# Minibinder side chains against a Bacillales spore coat protein

A phenylalanine near the end of a target helix sat in the middle of this site, with side chains from two binder helices gathered around its ring. The target was a spore coat protein from Bacillales, possibly just one domain of it, and the binder was an 88-residue minibinder.

Target sequence: MKNCCICEEMKVLWKEQKMLAEFCKGFRFVHLPKMKDTIPFMLQSSDEHVPFTAIIDGGTTSYFRLEKLDDNCRAQLTLLKPIDFKGRLAVTPEDLYALKKTSLCIHVEICSFCAITPLSIDLIDRPLPIIESKM

Starting binder: SSIAIEYMLKMIDEAIDQAKRALEETGDFEVVNGMIEDIELMLRKLERHIDENADNPNIDDYRRLRRALAERLERFKRRVERAERRAQ

Computed backbone of the complex, before any changes:
Amino acid sequence: MKNCCICEEMKVLWKEQKMLAEFCKGFRFVHLPKMKDTIPFMLQSSDEHVPFTAIIDGGTTSYFRLEKLDDNCRAQLTLLKPIDFKGRLAVTPEDLYALKKTSLCIHVEICSFCAITPLSIDLIDRPLPIIESKM
Amino acid sequence: SSIAIEYMLKMIDEAIDQAKRALEETGDFEVVNGMIEDIELMLRKLERHIDENADNPNIDDYRRLRRALAERLERFKRRVERAERRAQ
């Protein structure tokens, strides 16, 4: 049995994401800003806590959704596209306004990382602001 | 802290506000009562998830917050019942 601390943290995040998915079902009348079933997160490598980064169309991303986690703590991650407040690819963390799911997946060994940093659920499909000047 | 439980608390808070707006803006009691049923289901799901995470260091705060939301819903239900009777 492999007991790395990061794996146990990932199992907790996966359990919480499943709780969200279950919570979002069965309602007939309440329609809040689209209920979200994704807890976005970052991974940091052991090298000076550098964000783990993957390639997407037109750039890179450091933001992921957990899709699967097996008993050996190998994970399938969906890549999330970082979006700035103008709807373009966010290049830096300071520009991050929203996250959108992509169809791209990668496989990783969670125990090779030193940190998991969850992000706000509200980033998922966050509506772009009205771009008009402040009125 | 539990990311999911905190999000659920926020969603229930917003659902109650949505139901209040629906009463004020439409007066459609079938819709408002349906929203109340949905919020009651949300509160039951939240309670189950809180109980499943009893070892969380914030668990007493989560129980307190859920209880406050449930009390808020009960006050709103009484308001709806009074409004429904006056409309008859």

All structures and changes in binding here came from computation, not measurement. Each round made one swap in the binder and compared it with the baseline, meaning the best design so far.

## Round 1: H49Y

The sequence containing H49Y was predicted to bind about as tightly as the baseline. H49, on the binder's second helix, rested against target M19. Tyrosine kept that contact, reached E22 and F23, and hydrogen bonded to the F23 backbone. The added contacts brought no clear benefit, so histidine stayed.

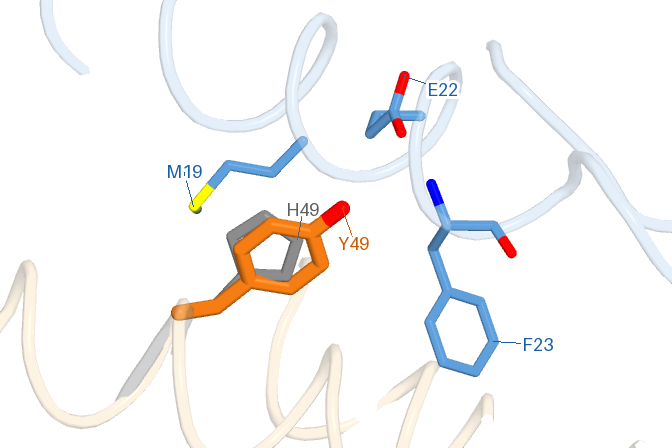
H49Y beside target M19, E22 and F23, with the old side chain gray, the new one orange and target residues blue. In every panel, a dashed line is a polar contact in that particular model; the description keeps to bonds found in a majority of the models.

## Round 2: S1G

With S1G, predicted affinity held steady. Neither serine nor the more flexible glycine made lasting contact with the target from the binder's N-terminal tip, so there was probably little at stake.

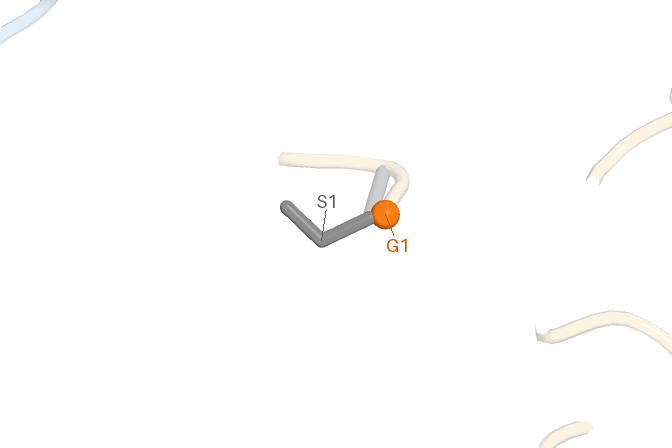
S1G, with no target residue close enough to draw.

## Round 3: E30D

For E30D, we'd expect binding on par with the baseline's. This second-helix glutamate only grazed target F29. Aspartate did the same, keeping the negative charge on a shorter side chain.

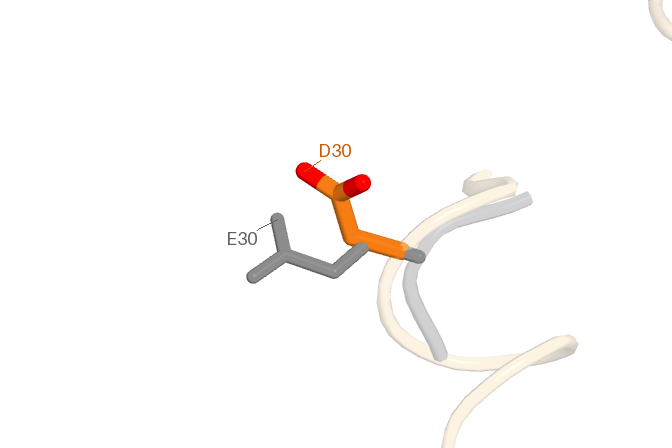
E30D, with no target residue near enough to appear.

## Round 4: A4T

The A4T variant lost predicted affinity and was dropped. A4, at the start of the binder's first helix, nestled against target E16, M19 and L20, and its backbone hydrogen bonded to E16. Threonine made a hydrogen bond to E16 and touched I39, but gave up alanine's packing.

The neighbors suffered too: binder S2 and I3 lost their hydrogen bonds to E16, and I3 came off I39. My reading is that the branched side chain was too bulky to let this end of the helix seat properly.

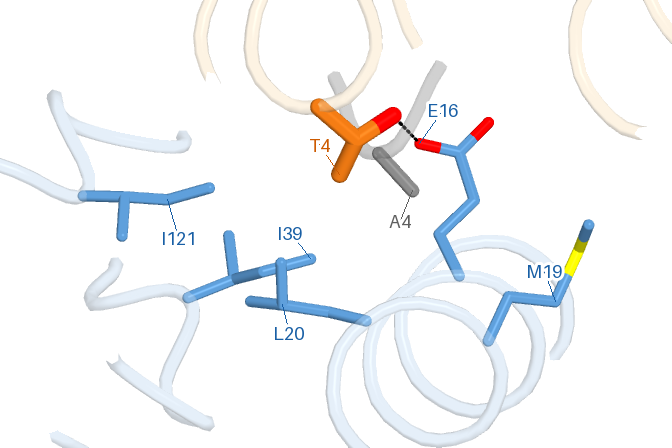
A4T among target E16, M19, L20, I39 and I121.

## Round 5: V31I

Predicted affinity for V31I showed no real departure from the baseline. V31, on the second helix, lay against F29 in the target's loop. Isoleucine was larger yet only brushed that ring, suggesting that a snug fit here mattered little.

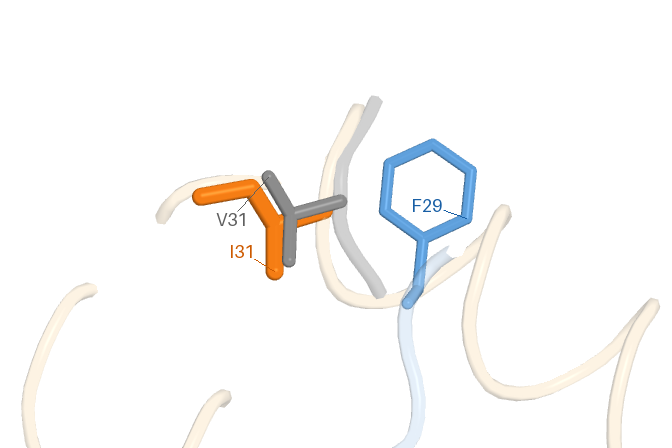
V31I next to target F29.

## Round 6: I3L

The sequence containing I3L bound with about the same tightness in the model. I3, on the first helix, touched target I39, P118 and I121. Leucine retained only P118 of these but preserved the backbone hydrogen bond to E16. Elsewhere, binder E37 gained a salt bridge with target R28. The trade gave no reason to replace isoleucine.

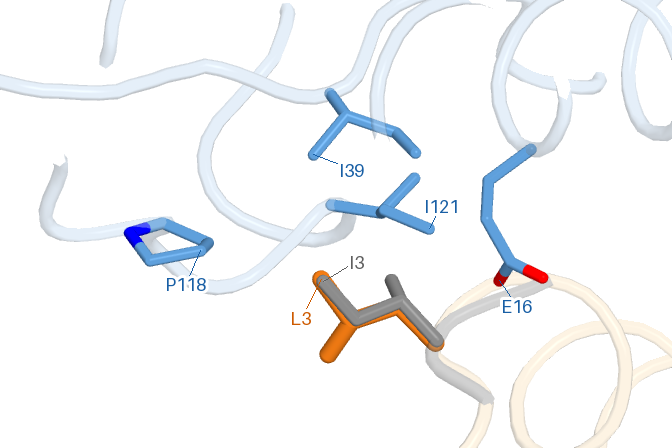
I3L with target E16, I39, P118 and I121.

## Round 7: A4N

With A4N, predicted affinity fell sharply, so alanine stayed. Asparagine hydrogen bonded to target E16, including its backbone, but lost alanine's close fit against E16, M19 and L20. As with threonine, binder S2 and I3 lost their bonds to E16, and I3 left I39.

Both replacements were larger and more polar than alanine, so size and polarity can't be separated. The likely lesson is that new hydrogen bonds couldn't pay for disturbing a tight, partly greasy spot.

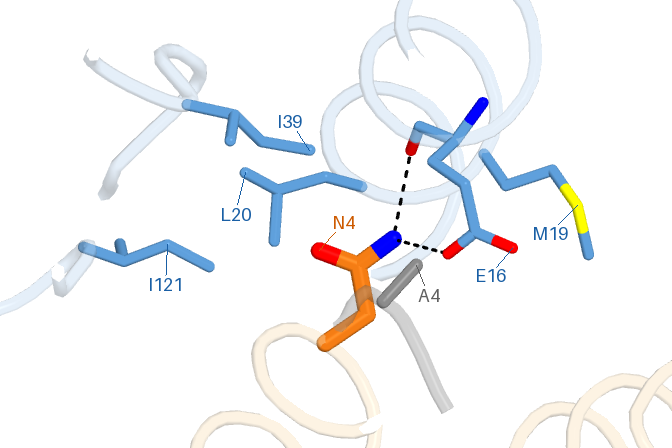
A4N surrounded by target E16, M19, L20, I39 and I121.

## Round 8: L41M

We'd expect L41M to bind much like the baseline. From the second helix, leucine and methionine both leaned on target F27. Either hydrophobic side chain seemed adequate to cover the ring, and leucine was retained.

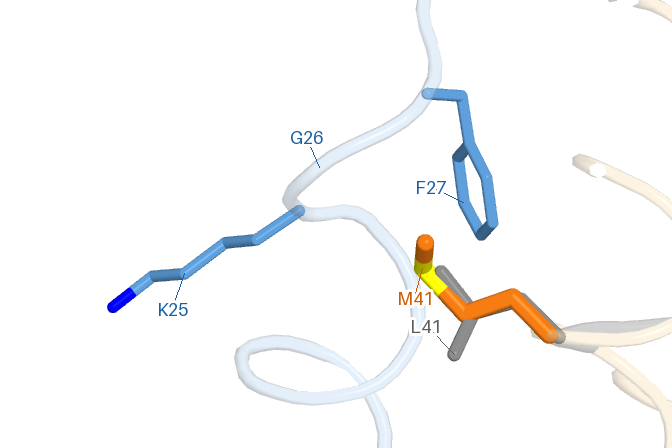
L41M beside target K25, G26 and F27.

## Round 9: K45L

The K45L variant gave up affinity in the prediction and wasn't kept. K45, on the second helix, lay against target F23 and hydrogen bonded to the backbone of E22 and K25, where the target's helix turned into a loop. Leucine touched E22 and F23 but could make no such side-chain bonds.

Backbone carbonyls at the end of a helix often lack partners. Lysine probably suited this spot because its amine could satisfy them while its carbon chain covered the aromatic ring.

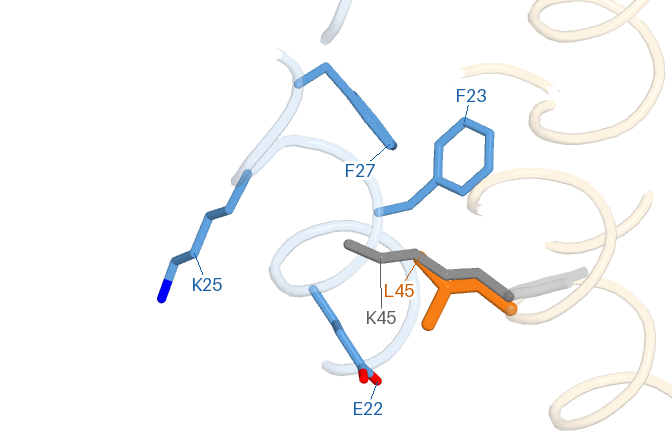
K45L with target E22, F23, K25 and F27.

## Round 10: I12T

For I12T, computed affinity stayed level with the baseline. I12, on the first helix, sat against target F23, whereas the smaller, more polar threonine hardly reached it. Binder M8, M42 and K45 also met that ring in the baseline, which may explain the tolerance.

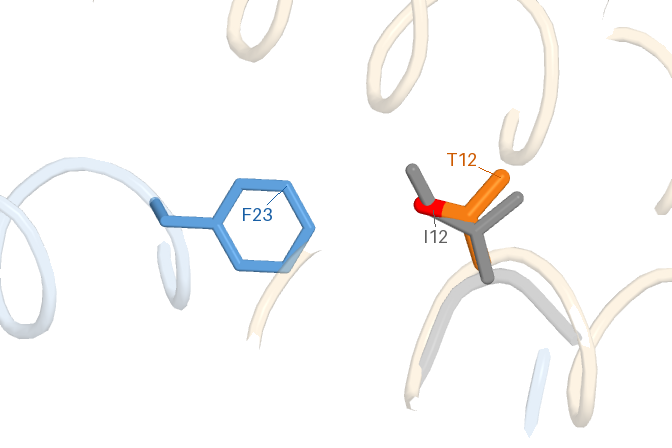
I12T next to target F23.

## Round 11: M42L

The sequence containing M42L was modelled as binding no tighter or looser than the baseline. M42, on the second helix, touched target F23, F27 and V30. Leucine kept both rings and traded V30 for target M35.

Nearby, binder A15 and M35 lost V30, while binder V31 and M35 picked up target H31. Binder Q18 lost its hydrogen bond to the H31 backbone and met P33. The loop apparently accepted either arrangement, and methionine stayed.

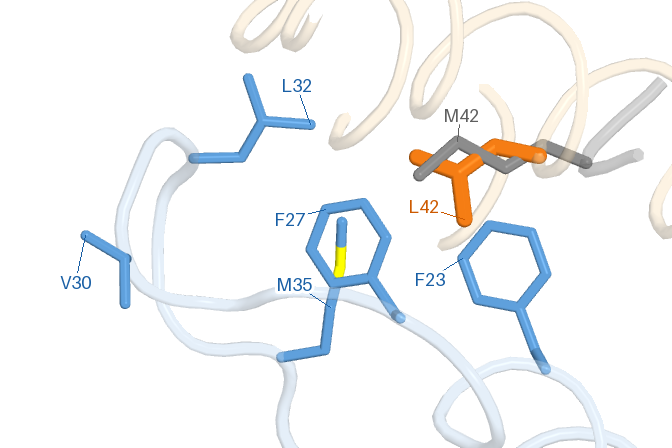
M42L among target F23, F27, V30, L32 and M35.

## Round 12: R48N

With R48N, expected affinity was essentially unchanged. R48, on the second helix, only skimmed target E22, and the shorter, neutral asparagine had no persistent contact. Opposite charges so loosely paired probably contributed little.

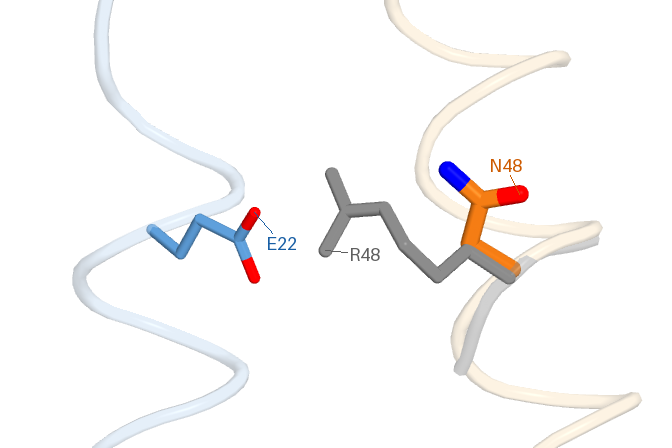
R48N near target E22.

## Round 13: M42F

For M42F, we'd expect binding comparable to the baseline's. Phenylalanine held on to target F23 and F27, and exchanged V30 for target L32 and M35. Together with the leucine result, this suggested an adaptable hydrophobic patch with no special reward for an aromatic ring.

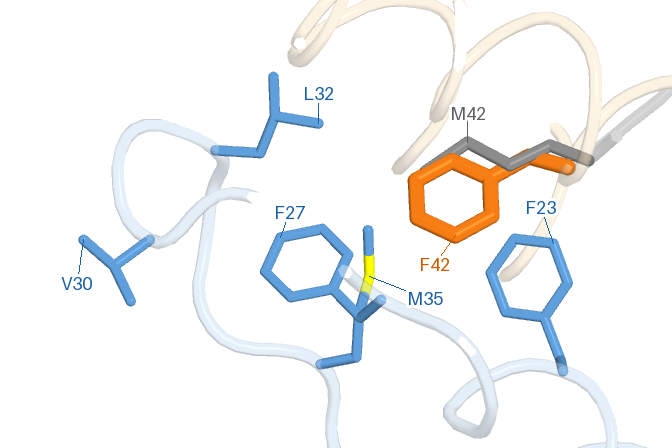
M42F against target F23, F27, V30, L32 and M35.

## Round 14: N53W

The N53W variant kept roughly the same predicted affinity. N53, in the loop after the binder's second helix, just brushed target K15 and M19. Tryptophan spread across V12, K15, E16 and M19. The contacts don't explain why covering that much surface failed to help, and asparagine remained.

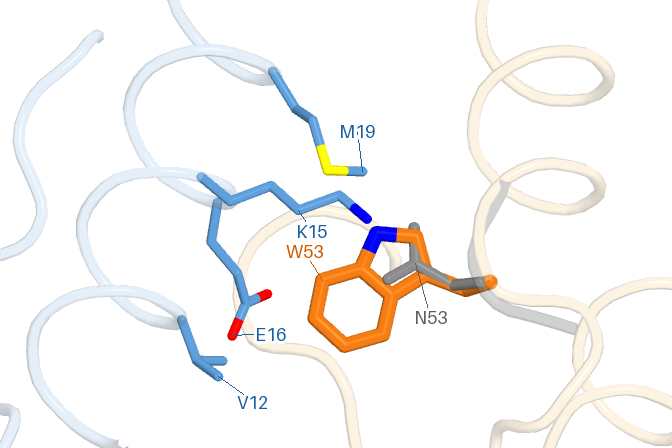
N53W with target V12, K15, E16 and M19.

## Round 15: S2H

Predicted affinity for S2H matched the baseline's closely. S2, just before the first helix, hydrogen bonded to target E16. Histidine did so through its backbone, as did the neighboring S1. Binder M8 gained target L20 and binder M11 gained C24, while binder Y7 lost its hydrogen bond to the K36 backbone. These shifts may have offset one another, and serine stayed.

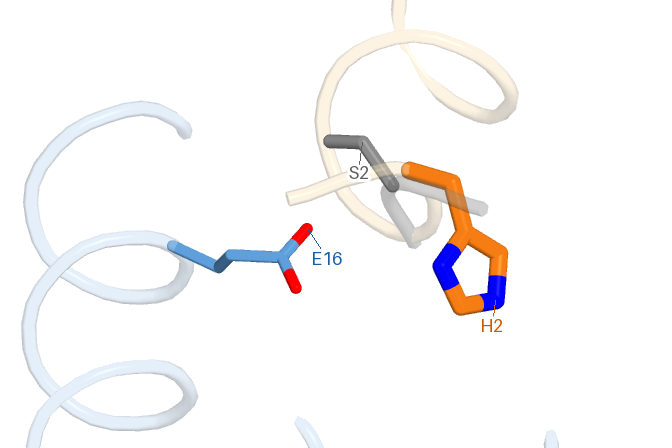
S2H next to target E16.

## Round 16: Y7H

The sequence containing Y7H was predicted to bind more tightly, and it became the new baseline. Y7, on the first helix, touched target L20, K36 and I121 and hydrogen bonded to the K36 backbone. Histidine kept L20 and I121 but let go of K36 altogether.

Lost contacts alone don't explain a gain. Perhaps the smaller ring fitted more comfortably between the target's helices and loop, but that is only an inference.

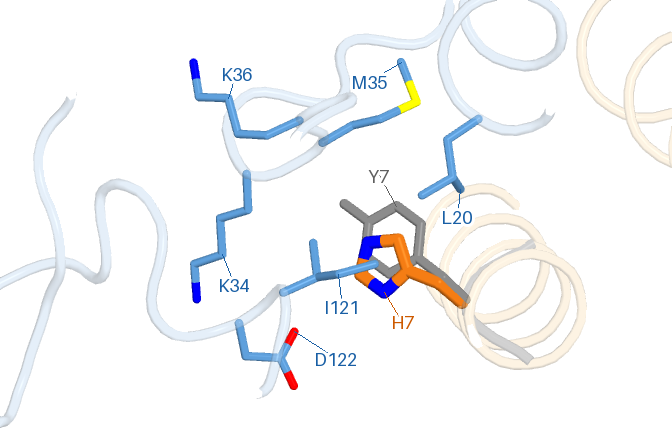
Y7H among target L20, K34, M35, K36, I121 and D122.

## Round 17: H49F

With H49F added to the Y7H baseline, predicted affinity barely moved. H49 now hydrogen bonded to target E22 as well as touching M19. Phenylalanine contacted M19, E22 and F23 but lacked that bond, and binder K45 lost its packing and salt bridge with E22. As with tyrosine earlier, a larger ring offered no net advantage, so histidine stayed.

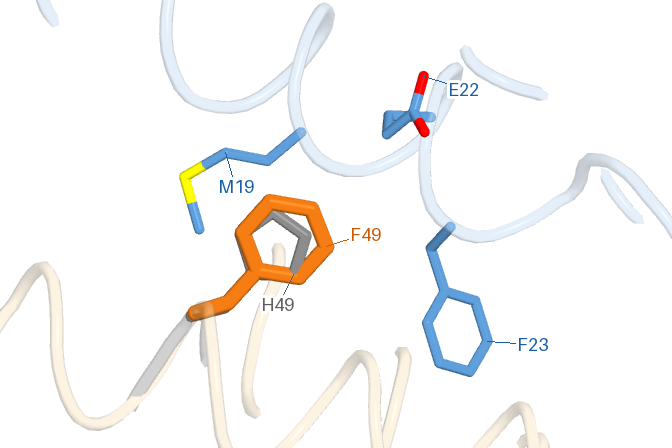
H49F beside target M19, E22 and F23.

## Round 18: I12T

For I12T, this time alongside H7, we'd expect binding on par with the baseline's. Threonine again reduced isoleucine's contact with target F23 to a light touch. That contact looked dispensable in both backgrounds, though weakening it gained nothing, and I12 remained.

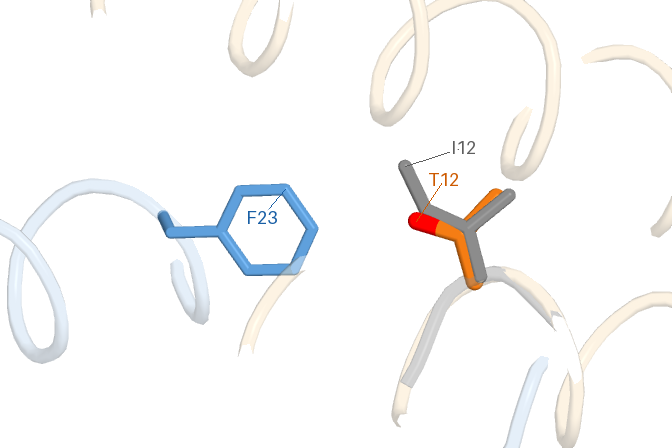
I12T near target F23.

## Round 19: K10E

The K10E variant gained predicted affinity and was carried forward with Y7H. K10, on the first helix, had formed a salt bridge with target D122. Glutamate instead lay against target K34 and paired with its positive charge, despite remaining near the negative D122.

Binder H7 also gained contact with K34 and a hydrogen bond to its backbone, and binder M11 met target L32. Meanwhile, binder A15, Q18 and M42 lost packing against V30, H31 and L32, respectively. A firmer hold around K34 plausibly outweighed those losses and the repulsion. The swap was tried only with H7 present, so it may depend on that residue.

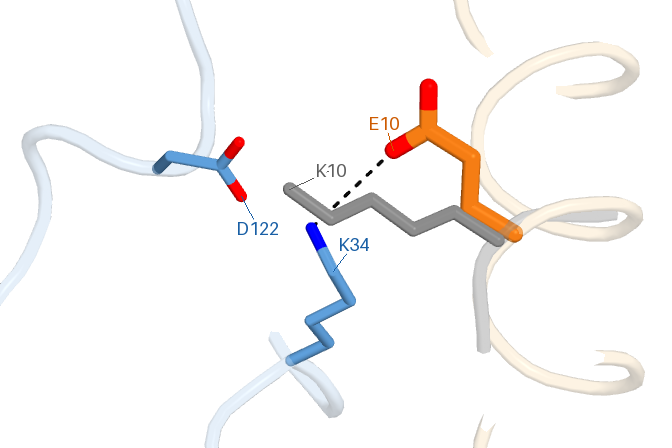
K10E with target K34 and D122.

## What the predictions favor against this target

The best design overall combined Y7H and K10E. It was predicted to bind better than the starting binder, with a confidently modelled interface.

Final binder: SSIAIEHMLEMIDEAIDQAKRALEETGDFEVVNGMIEDIELMLRKLERHIDENADNPNIDDYRRLRRALAERLERFKRRVERAERRAQ

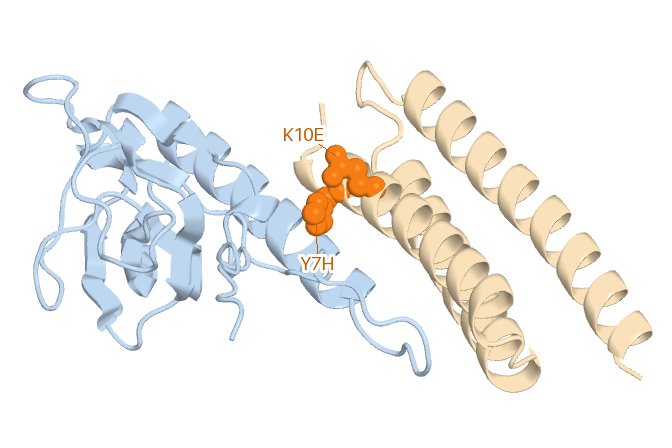
The final complex, with the target pale blue, the binder pale orange and side chains that differ from the start shown as orange spheres.

Along the binder's first helix, the predictions favored a small alanine at position 4, tucked against target E16, M19 and L20, with S2 and I3 also bonding to E16. They preferred histidine to tyrosine at 7 and glutamate to lysine at 10, both engaging target K34 in the final model. On the second helix, they favored lysine at 45, able to cover F23 while bonding to the target's backbone.

The hydrophobic center looked more forgiving. Methionine, leucine or phenylalanine served at binder position 42, against target F23 and F27, and leucine or methionine served at 41. Binder M8 and M11 added nonpolar packing, and D38 bonded to the backbone of target R28, F29 and V30, but none of these binder positions was varied.

The predictions argued against larger, polar side chains at 4 and a purely hydrophobic replacement at 45. Bigger rings at 49 or 53 added contacts without improving predicted binding, so extra contact alone was a poor guide on this target.